The starting design is a 76-residue minibinder that lays two helices against ArsD, an arsenite efflux transporter metallochaperone from an unclassified Clostridium. All structures and binding outcomes described here are computed predictions, not measurements.

Target sequence: MISVEIFETVTCCSGGLDKELLRVSSAINNLKQEGIAITRHNLSKDPQAFIDNKIINEYIQANGIEDLPITIVNDKIVKLDQYPTLSDFSEWFEITIDASSEESSGEGCSCGCK

Starting binder sequence: SSYWIKKLIKRAKSNANFLIKILIKLINKAARVARKIEERREKGEENEEEEEELRRKLRRLTNLIYIILEALKELA

In silico complex, binder last:
Amino acid sequence: MISVEIFETVTCCSGGLDKELLRVSSAINNLKQEGIAITRHNLSKDPQAFIDNKIINEYIQANGIEDLPITIVNDKIVKLDQYPTLSDFSEWFEITIDASSEESSGEGCSCGCK
Amino acid sequence: SSYWIKKLIKRAKSNANFLIKILIKLINKAARVARKIEERREKGEENEEEEEELRRKLRRLTNLIYIILEALKELA
Repeated sequence: MISVEIFETVTCCSGGLDKELLRVSSAINNLKQEGIAITRHNLSKDPQAFIDNKIINEYIQANGIEDLPITIVNDKIVKLDQYPTLSDFSEWFEITIDASSEESSGEGCSCGCK
Repeated sequence: SSYWIKKLIKRAKSNANFLIKILIKLINKAARVARKIEERREKGEENEEEEEELRRKLRRLTNLIYIILEALKELA
């Protein structure tokens, strides 16, 4: 079973969202419906995960957090300063992810940026 | 029972120190970027693209500082 963890600093903001981030988040949600869970750790809400994961802990002690988001697959860093692409998900899980089914933009971010 | 309490306190201090080290590095870097912007202004350098890139970097560093502060609050 492949393990995918994304360590990120995402905060919700008023205004528009990055369309690529929306597509990645939608892909993660679709994978969850297929029974495939990708773990996301937000530094501000889940700092313990950054402390407890030896790979991330050592990386950010040496390099700081400017290279987030970072993706770890099976205990190896495979993405720095970028989110995984849909192609990455397809390769890791050996499945086809079709992004064309939801091209219409949904509602914008509803975070309470104040 | 004091053994367990001492162990818990030591772990909490270690966790906080991890984030504080990162925070200090971010603050120092943000200060260096802010000084570079001021020095360029004092020298009369008028490249708006380069100044905007520095200001963008300062905003990102400031946002990361905020995120670390929120992480420290979450650990507390």

The binder's first helix runs from the target's Gln48 and Ile51, past Ile60, to a loop bearing Ile65 and Glu66. Its second helix meets the same loop and extends to the target's Thr9, Leu43, Ser44 and Pro47. Each design mutates the current lead, initially this starting sequence.

## Design 1: positions 15, 26 and 60

The binder receives isoleucine in place of Asn15, phenylalanine in place of Leu26 and methionine in place of Arg60. The original residues respectively touch the target's Gln48 and Ile51, pack on its Ile65, and hydrogen-bond to its Glu66 backbone. Next to the current lead, this design is predicted to bind far worse. No reliable pose emerges. Methionine's side chain cannot donate the backbone hydrogen bond, and phenylalanine may crowd the loop.

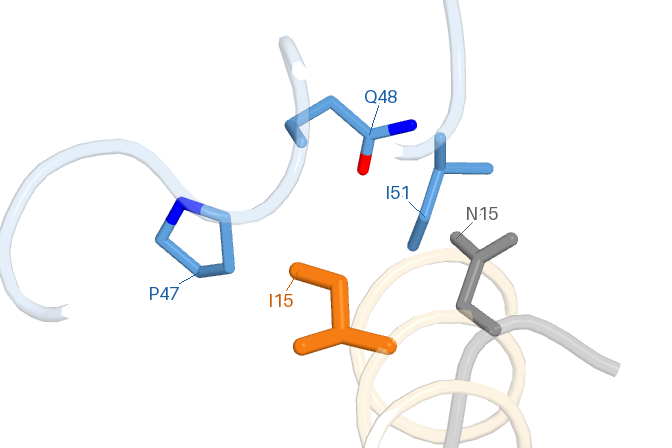
Isoleucine in place of Asn15 near the target's Pro47, Gln48 and Ile51, with the old side chain gray, the new one orange and target residues blue. The close-ups each come from a single predicted structure, whose polar contacts are dashed; the text counts only contacts that most of the models share.

## Design 2: positions 18 and 67

Here the binder has leucine in place of Phe18, which lies across the target's Ile51, Asn57, Ile60 and Gln61, and tyrosine in place of Ile67, which meets the target's Thr9, Leu43 and Ser44. The mutations appear to leave modelled binding much weaker, with no dependable placement. Leucine may underfill the ring's site, or tyrosine may overfill its own.

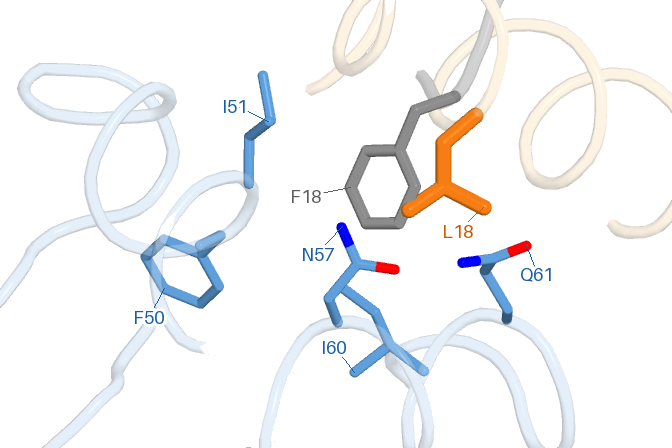
Leucine in place of Phe18, overlaid on the earlier pose beside the target's Ile51, Asn57, Ile60 and Gln61.

## Design 3: positions 60 and 61

Glutamine in place of Arg60 and valine in place of Leu61 alter two binder residues that touch the target's Glu66. Computationally, this design binds comparably to the current lead, which is retained. Glutamine preserves the backbone hydrogen bond, while valine only grazes Glu66 and binder Lys29 stops packing on it. The hydrogen bond may matter more than the positive charge.

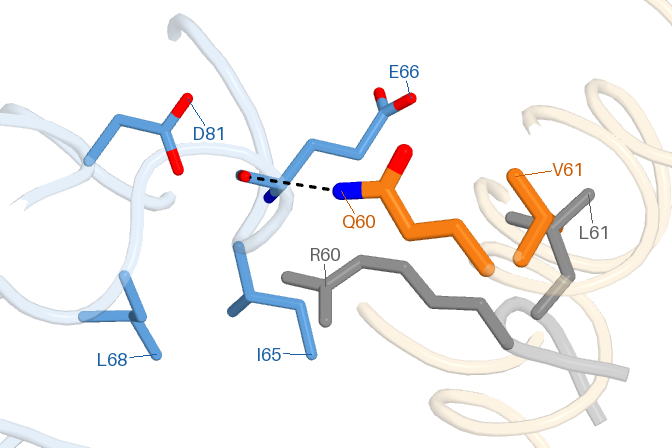
Glutamine in place of Arg60 and valine in place of Leu61, near the target's Glu66 and Asp81.

## Design 4: positions 19 and 74

The binder takes serine in place of Leu19, which skims the target's Pro47, and methionine in place of Glu74, which packs on it. Predicted affinity comes out far behind the current lead's, and the pose is uncertain. The modest original contacts do not explain so large a loss.

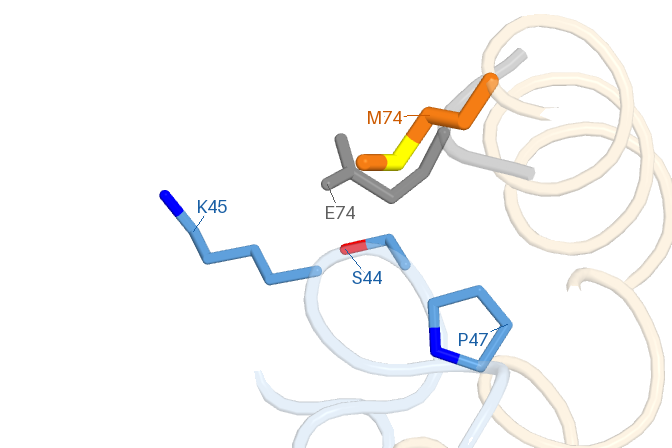
Methionine in place of Glu74, overlaid on the earlier pose near the target's Ser44, Lys45 and Pro47.

## Design 5: positions 18, 19 and 67

This binder combines leucine in place of Phe18, tryptophan in place of Leu19 and glutamine in place of Ile67. The original residues meet the target around Ile51 and Ile60, at Pro47, and around Thr9, respectively. It is expected to stick less well than the current lead. Leu18 reaches only the target's Gln61, while Trp19 covers its Leu43, Phe50, Ile51 and Ile60. Gln67 packs on the target's Thr9 and Val10 and bonds to the Val10 backbone, but binder Lys25 loses its hydrogen bond. Tryptophan may partly compensate for the missing phenylalanine.

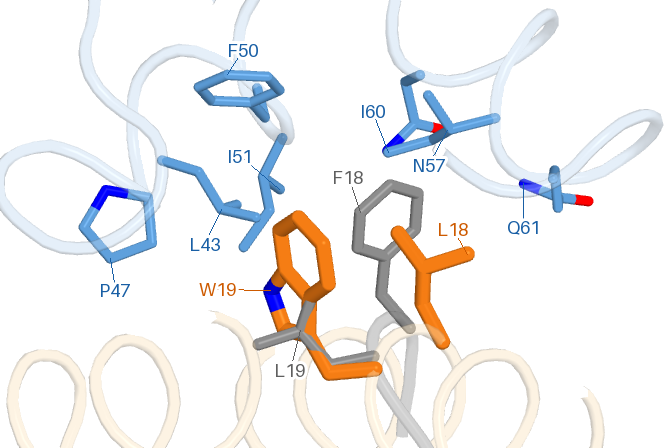
Leucine in place of Phe18 and tryptophan in place of Leu19, beside the target's Phe50, Ile51, Ile60 and Gln61.

## Design 6: positions 18 and 29

Leucine in place of Phe18, the binder's ring over target Ile51 and Ile60, accompanies tyrosine in place of Lys29, which forms a salt bridge with target Glu66. Predicted binding falls sharply against the current lead, and no trustworthy pose is found. Tyrosine removes a charge pair, but the recurring leucine casts suspicion on position 18.

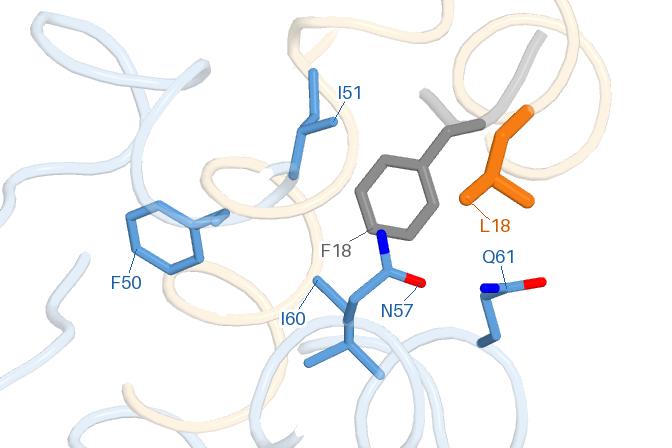
Leucine in place of Phe18, superposed on the earlier pose near the target's Phe50, Ile51 and Ile60.

## Design 7: positions 20 and 29

The binder carries threonine in place of Ile20, which has no lasting target contact, and glutamine in place of Lys29, the partner of target Glu66. Next to the current lead, it is predicted to bind about equally well and is not adopted. Thr20 stays clear of the target and Gln29 merely brushes Glu66, so this salt bridge seems dispensable.

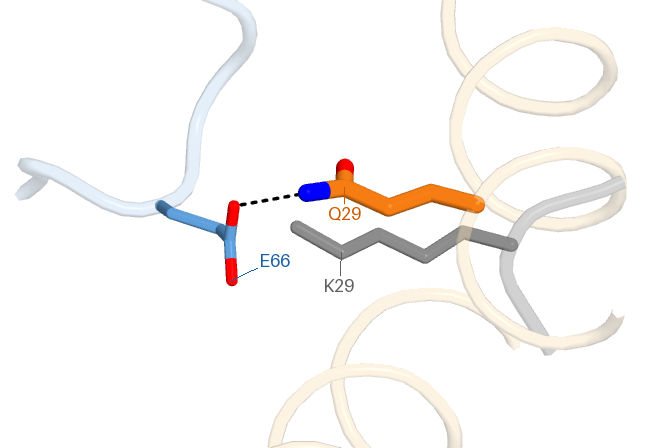
Glutamine in place of Lys29, beside the target's Glu66.

## Design 8: positions 18 and 26

Methionine in place of Phe18 changes the binder's contact around target Ile51 and Ile60, and alanine in place of Leu26 changes one with target Ile65. In the model, the pair leaves the binder far worse at binding. Methionine reaches the same target residues as the ring, whereas alanine loses Ile65. The lost hydrophobic packing is a plausible cause, though flexible methionine may also substitute poorly for a flat ring.

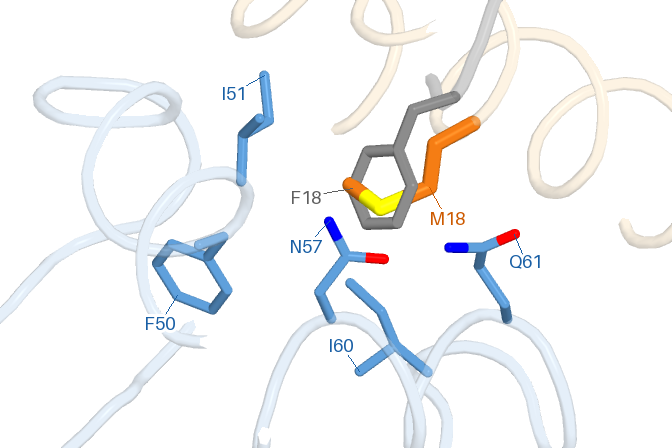
Methionine in place of Phe18, among the target's Ile51, Asn57, Ile60 and Gln61.

## Design 9: positions 15, 22 and 68

The binder gains tryptophan in place of Asn15, tyrosine in place of Ile22 and phenylalanine in place of Ile68. Asn15 touches the target's Gln48 and Ile51; both isoleucines pack on its Ile65, and Ile22 also on its Ile60. Computed binding compares very unfavorably with the current lead's. The complex has no reliable arrangement, perhaps because the added rings hold the surfaces apart.

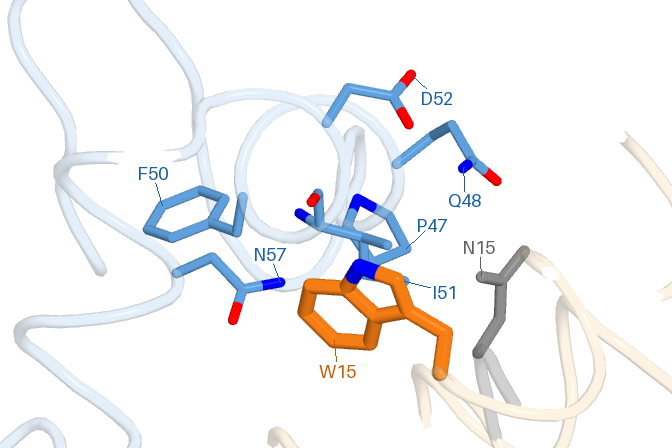
Tryptophan in place of Asn15, overlaid on the earlier pose near the target's Pro47, Gln48 and Ile51.

## Design 10: positions 15 and 60

Isoleucine in place of Asn15 and lysine in place of Arg60 change the binder's hydrogen-bond partners for target Gln48 and the target Glu66 backbone. Predicted affinity comes out about even, and the current lead stands. Ile15 trades its hydrogen bond for packing on target Pro47 while keeping Ile51. Lys60 retains the backbone bond and forms a salt bridge with target Asp81. This tolerance suggests that Phe26 or Met60 drives the loss in design 1.

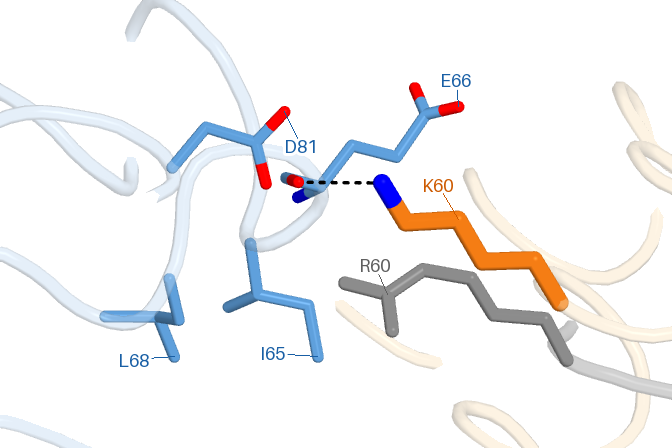
Lysine in place of Arg60, near the target's Glu66, Leu68 and Asp81.

## Design 11: positions 64, 67 and 75

The binder has valine in place of Leu64, serine in place of Ile67 and valine in place of Leu75. The original residues pack, respectively, on the target's Ile65 and Glu66, its Thr9, Leu43 and Ser44, and its Pro47 and Ile51. This design is expected to stick about as well as the current lead, which remains. Val64 shifts to target Thr9, Ser67 hydrogen-bonds to target Ser44, and Val75 loses contact. Binder Ile22 moves from target Ile60 to Leu43, suggesting that the interface resettles around smaller side chains.

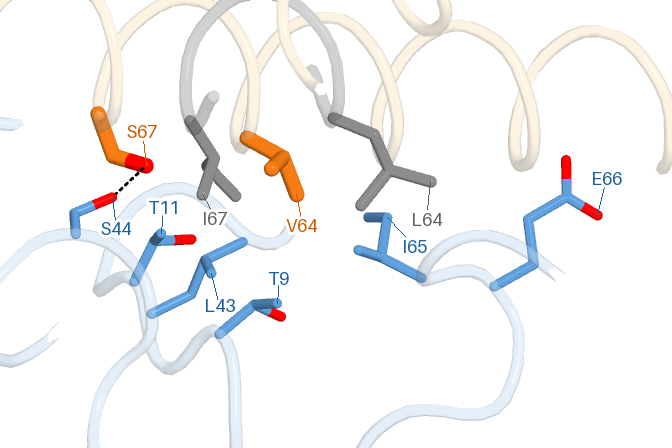
Valine in place of Leu64 and serine in place of Ile67, near the target's Thr9, Ser44 and Ile65.

## Design 12: positions 64 and 74

The binder's mutations are phenylalanine in place of Leu64, which rests on target Ile65 and Glu66, and leucine in place of Glu74, which rests on target Pro47. Predicted binding drops far below the current lead's, leaving the pose unresolved. A ring may not fit against the loop, although design 4 also fares poorly with a hydrophobic residue at 74.

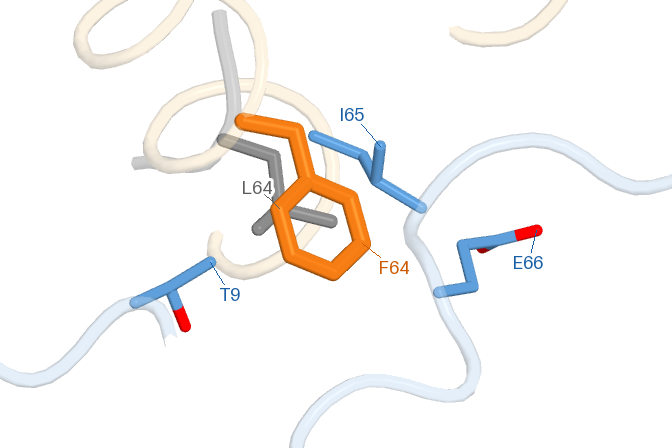
Phenylalanine in place of Leu64, superposed on the earlier pose beside the target's Thr9, Ile65 and Glu66.

## Design 13: positions 22 and 29

The binder receives asparagine in place of Ile22, which packs on target Ile60 and Ile65, and arginine in place of Lys29, which pairs with target Glu66. Next to the current lead, it is predicted to bind better, and both mutations are carried forward. Asn22 touches only Ile65, and Arg29 keeps the salt bridge. Binder Phe18 now lies on the target's Phe50, Ile51 and Ile60, and Arg11 reaches its Gln48. A subtle reseating may help, but neither mutation can be credited alone.

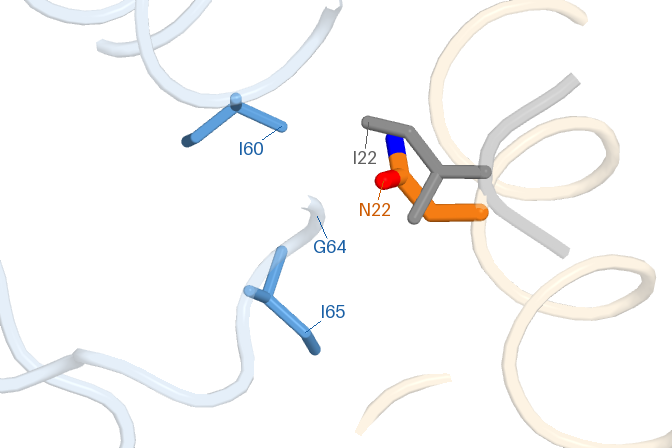
Asparagine in place of Ile22, beside the target's Ile60, Gly64 and Ile65.

## Design 14: positions 11, 18 and 26

This binder has methionine in place of Arg11, aspartate in place of Phe18 and glutamine in place of Leu26. The original residues meet the target's Gln48, its patch around Phe50, and its Ile65, respectively. The mutations appear to leave modelled binding far weaker, without a credible pose. Burying a charge and an amide against hydrophobic surfaces is probably costly.

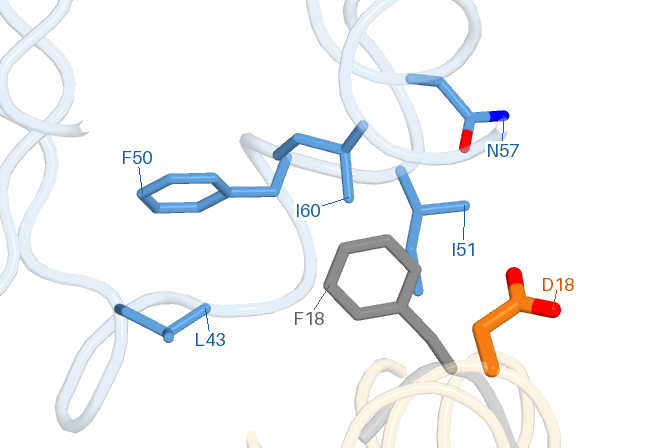
Aspartate in place of Phe18, overlaid on the earlier pose near the target's Phe50, Ile51 and Ile60.

## Design 15: positions 13, 25 and 57

The binder takes valine in place of Lys13, methionine in place of Lys25 and arginine in place of Lys57. Lys13 makes no persistent target contact, Lys25 bonds to the target's Gln61 backbone, and Lys57 grazes its Glu66. Computationally, this design binds more favorably and becomes the current lead. Val13 remains off the interface, Met25 packs on target Gly64, and Arg57 forms a salt bridge with Glu66. Either new contact could contribute, since glycine leaves backbone exposed for packing and arginine has a longer reach than lysine.

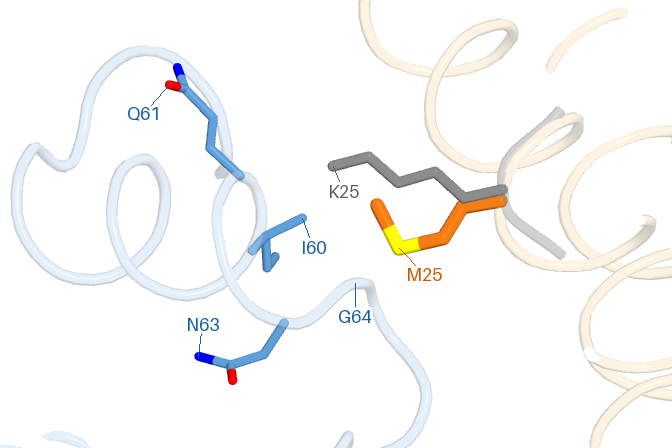
Methionine in place of Lys25, near the target's Gln61, Asn63 and Gly64.

## Design 16: positions 42 and 60

The binder has arginine in place of Glu42, away from the interface, and lysine in place of Arg60, which now bonds to the target's Glu66 and Leu68 backbone and pairs with its Asp81. Predicted affinity comes out level with the current lead's, and neither mutation is kept. Arg42 makes no steady contact, and Lys60 reproduces arginine's interactions, so either basic residue seems adequate.

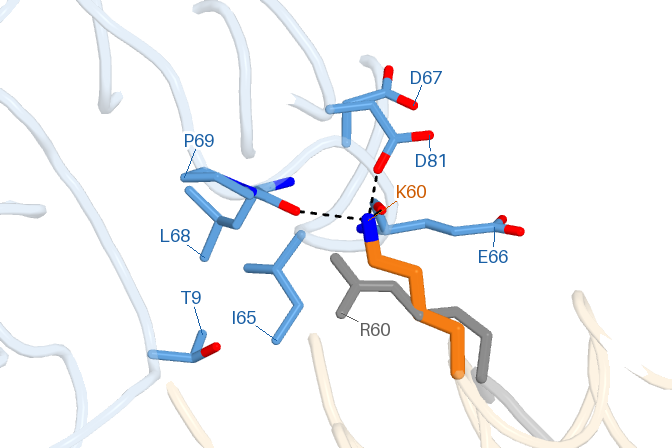
Lysine in place of Arg60, among the target's Glu66, Leu68 and Asp81.

## Design 17: positions 11 and 64

Glutamine in place of Arg11 alters the binder's hydrogen-bond partner for target Gln48, and proline in place of Leu64 alters its packing on target Ile65 and Glu66. The design is expected to stick far less well than the current lead. Gln11 scarcely reaches Gln48, Pro64 retains only Ile65, and binder Arg60 loses its bond to target Leu68. Since valine is tolerated at 64, helix distortion by proline is a likelier cause than reduced size, though Gln11 may contribute.

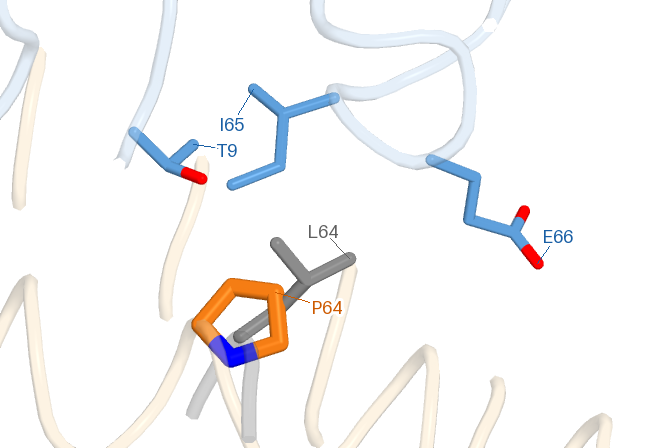
Proline in place of Leu64, beside the target's Thr9, Ile65 and Glu66.

## Design 18: positions 15, 40 and 60

The binder carries isoleucine in place of Asn15, valine in place of Arg40 and lysine in place of Arg60. Asn15 now packs on target Pro47, Arg40 lies off the interface, and Arg60 holds the target's loop backbone and Asp81. Predicted binding is essentially unchanged, so the current lead stays. Ile15 adds packing on target Ile51, Val40 remains out of contact, and Lys60 keeps the polar network. As in design 10, the exchanges seem tolerated without benefit.

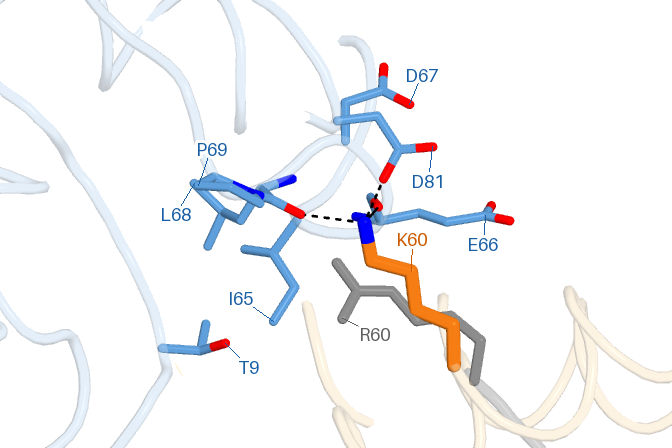
Lysine in place of Arg60, near the target's Glu66, Asp67, Leu68 and Asp81.

## The resulting binder and its target

Design 15 is the best overall, with a confidently modelled interface and better predicted binding than the start. It differs from the start by Val13, Asn22, Met25, Arg29 and Arg57.

Final binder sequence: SSYWIKKLIKRAVSNANFLIKNLIMLINRAARVARKIEERREKGEENEEEEEELRRRLRRLTNLIYIILEALKELA

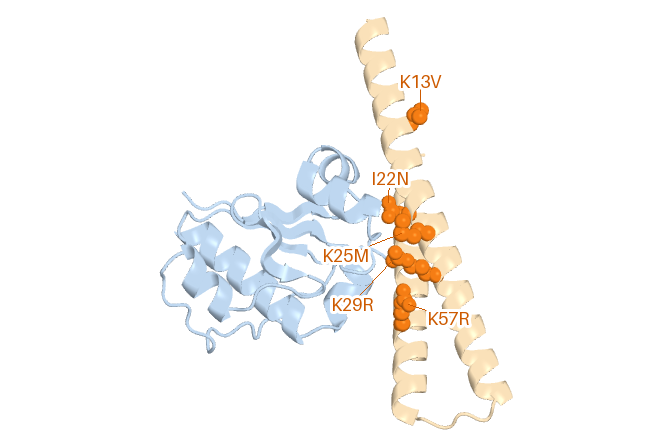
The whole final complex, with the target pale blue, the binder pale orange and side chains that differ from the start as orange spheres.

The predictions favor a hydrophobic centre with polar contacts around it. Binder Phe18 covers the target's Phe50, Ile51 and Ile60, while Leu26, Leu64, Ile68 and the compact Asn22 surround its Ile65. Every design that replaces Phe18 or Leu26 is predicted to bind worse, although neither is mutated alone.

Around this centre, the predictions favor a hydrogen-bond donor at binder position 60 for the target's loop backbone, preferably arginine or lysine to pair with its Asp81. The best design also sets Arg29 and Arg57 against target Glu66, Met25 against target Gly64, and Arg11 against target Gln48. Binder position 15 accepts asparagine or isoleucine, and positions 61, 64, 67 and 75 tolerate smaller residues.

With the caveat that these mutations come in combinations, the predictions disfavor aromatic rings crowded around the target's Ile65, a charge at binder position 18, proline within the second helix, and hydrophobic replacements for binder Glu74.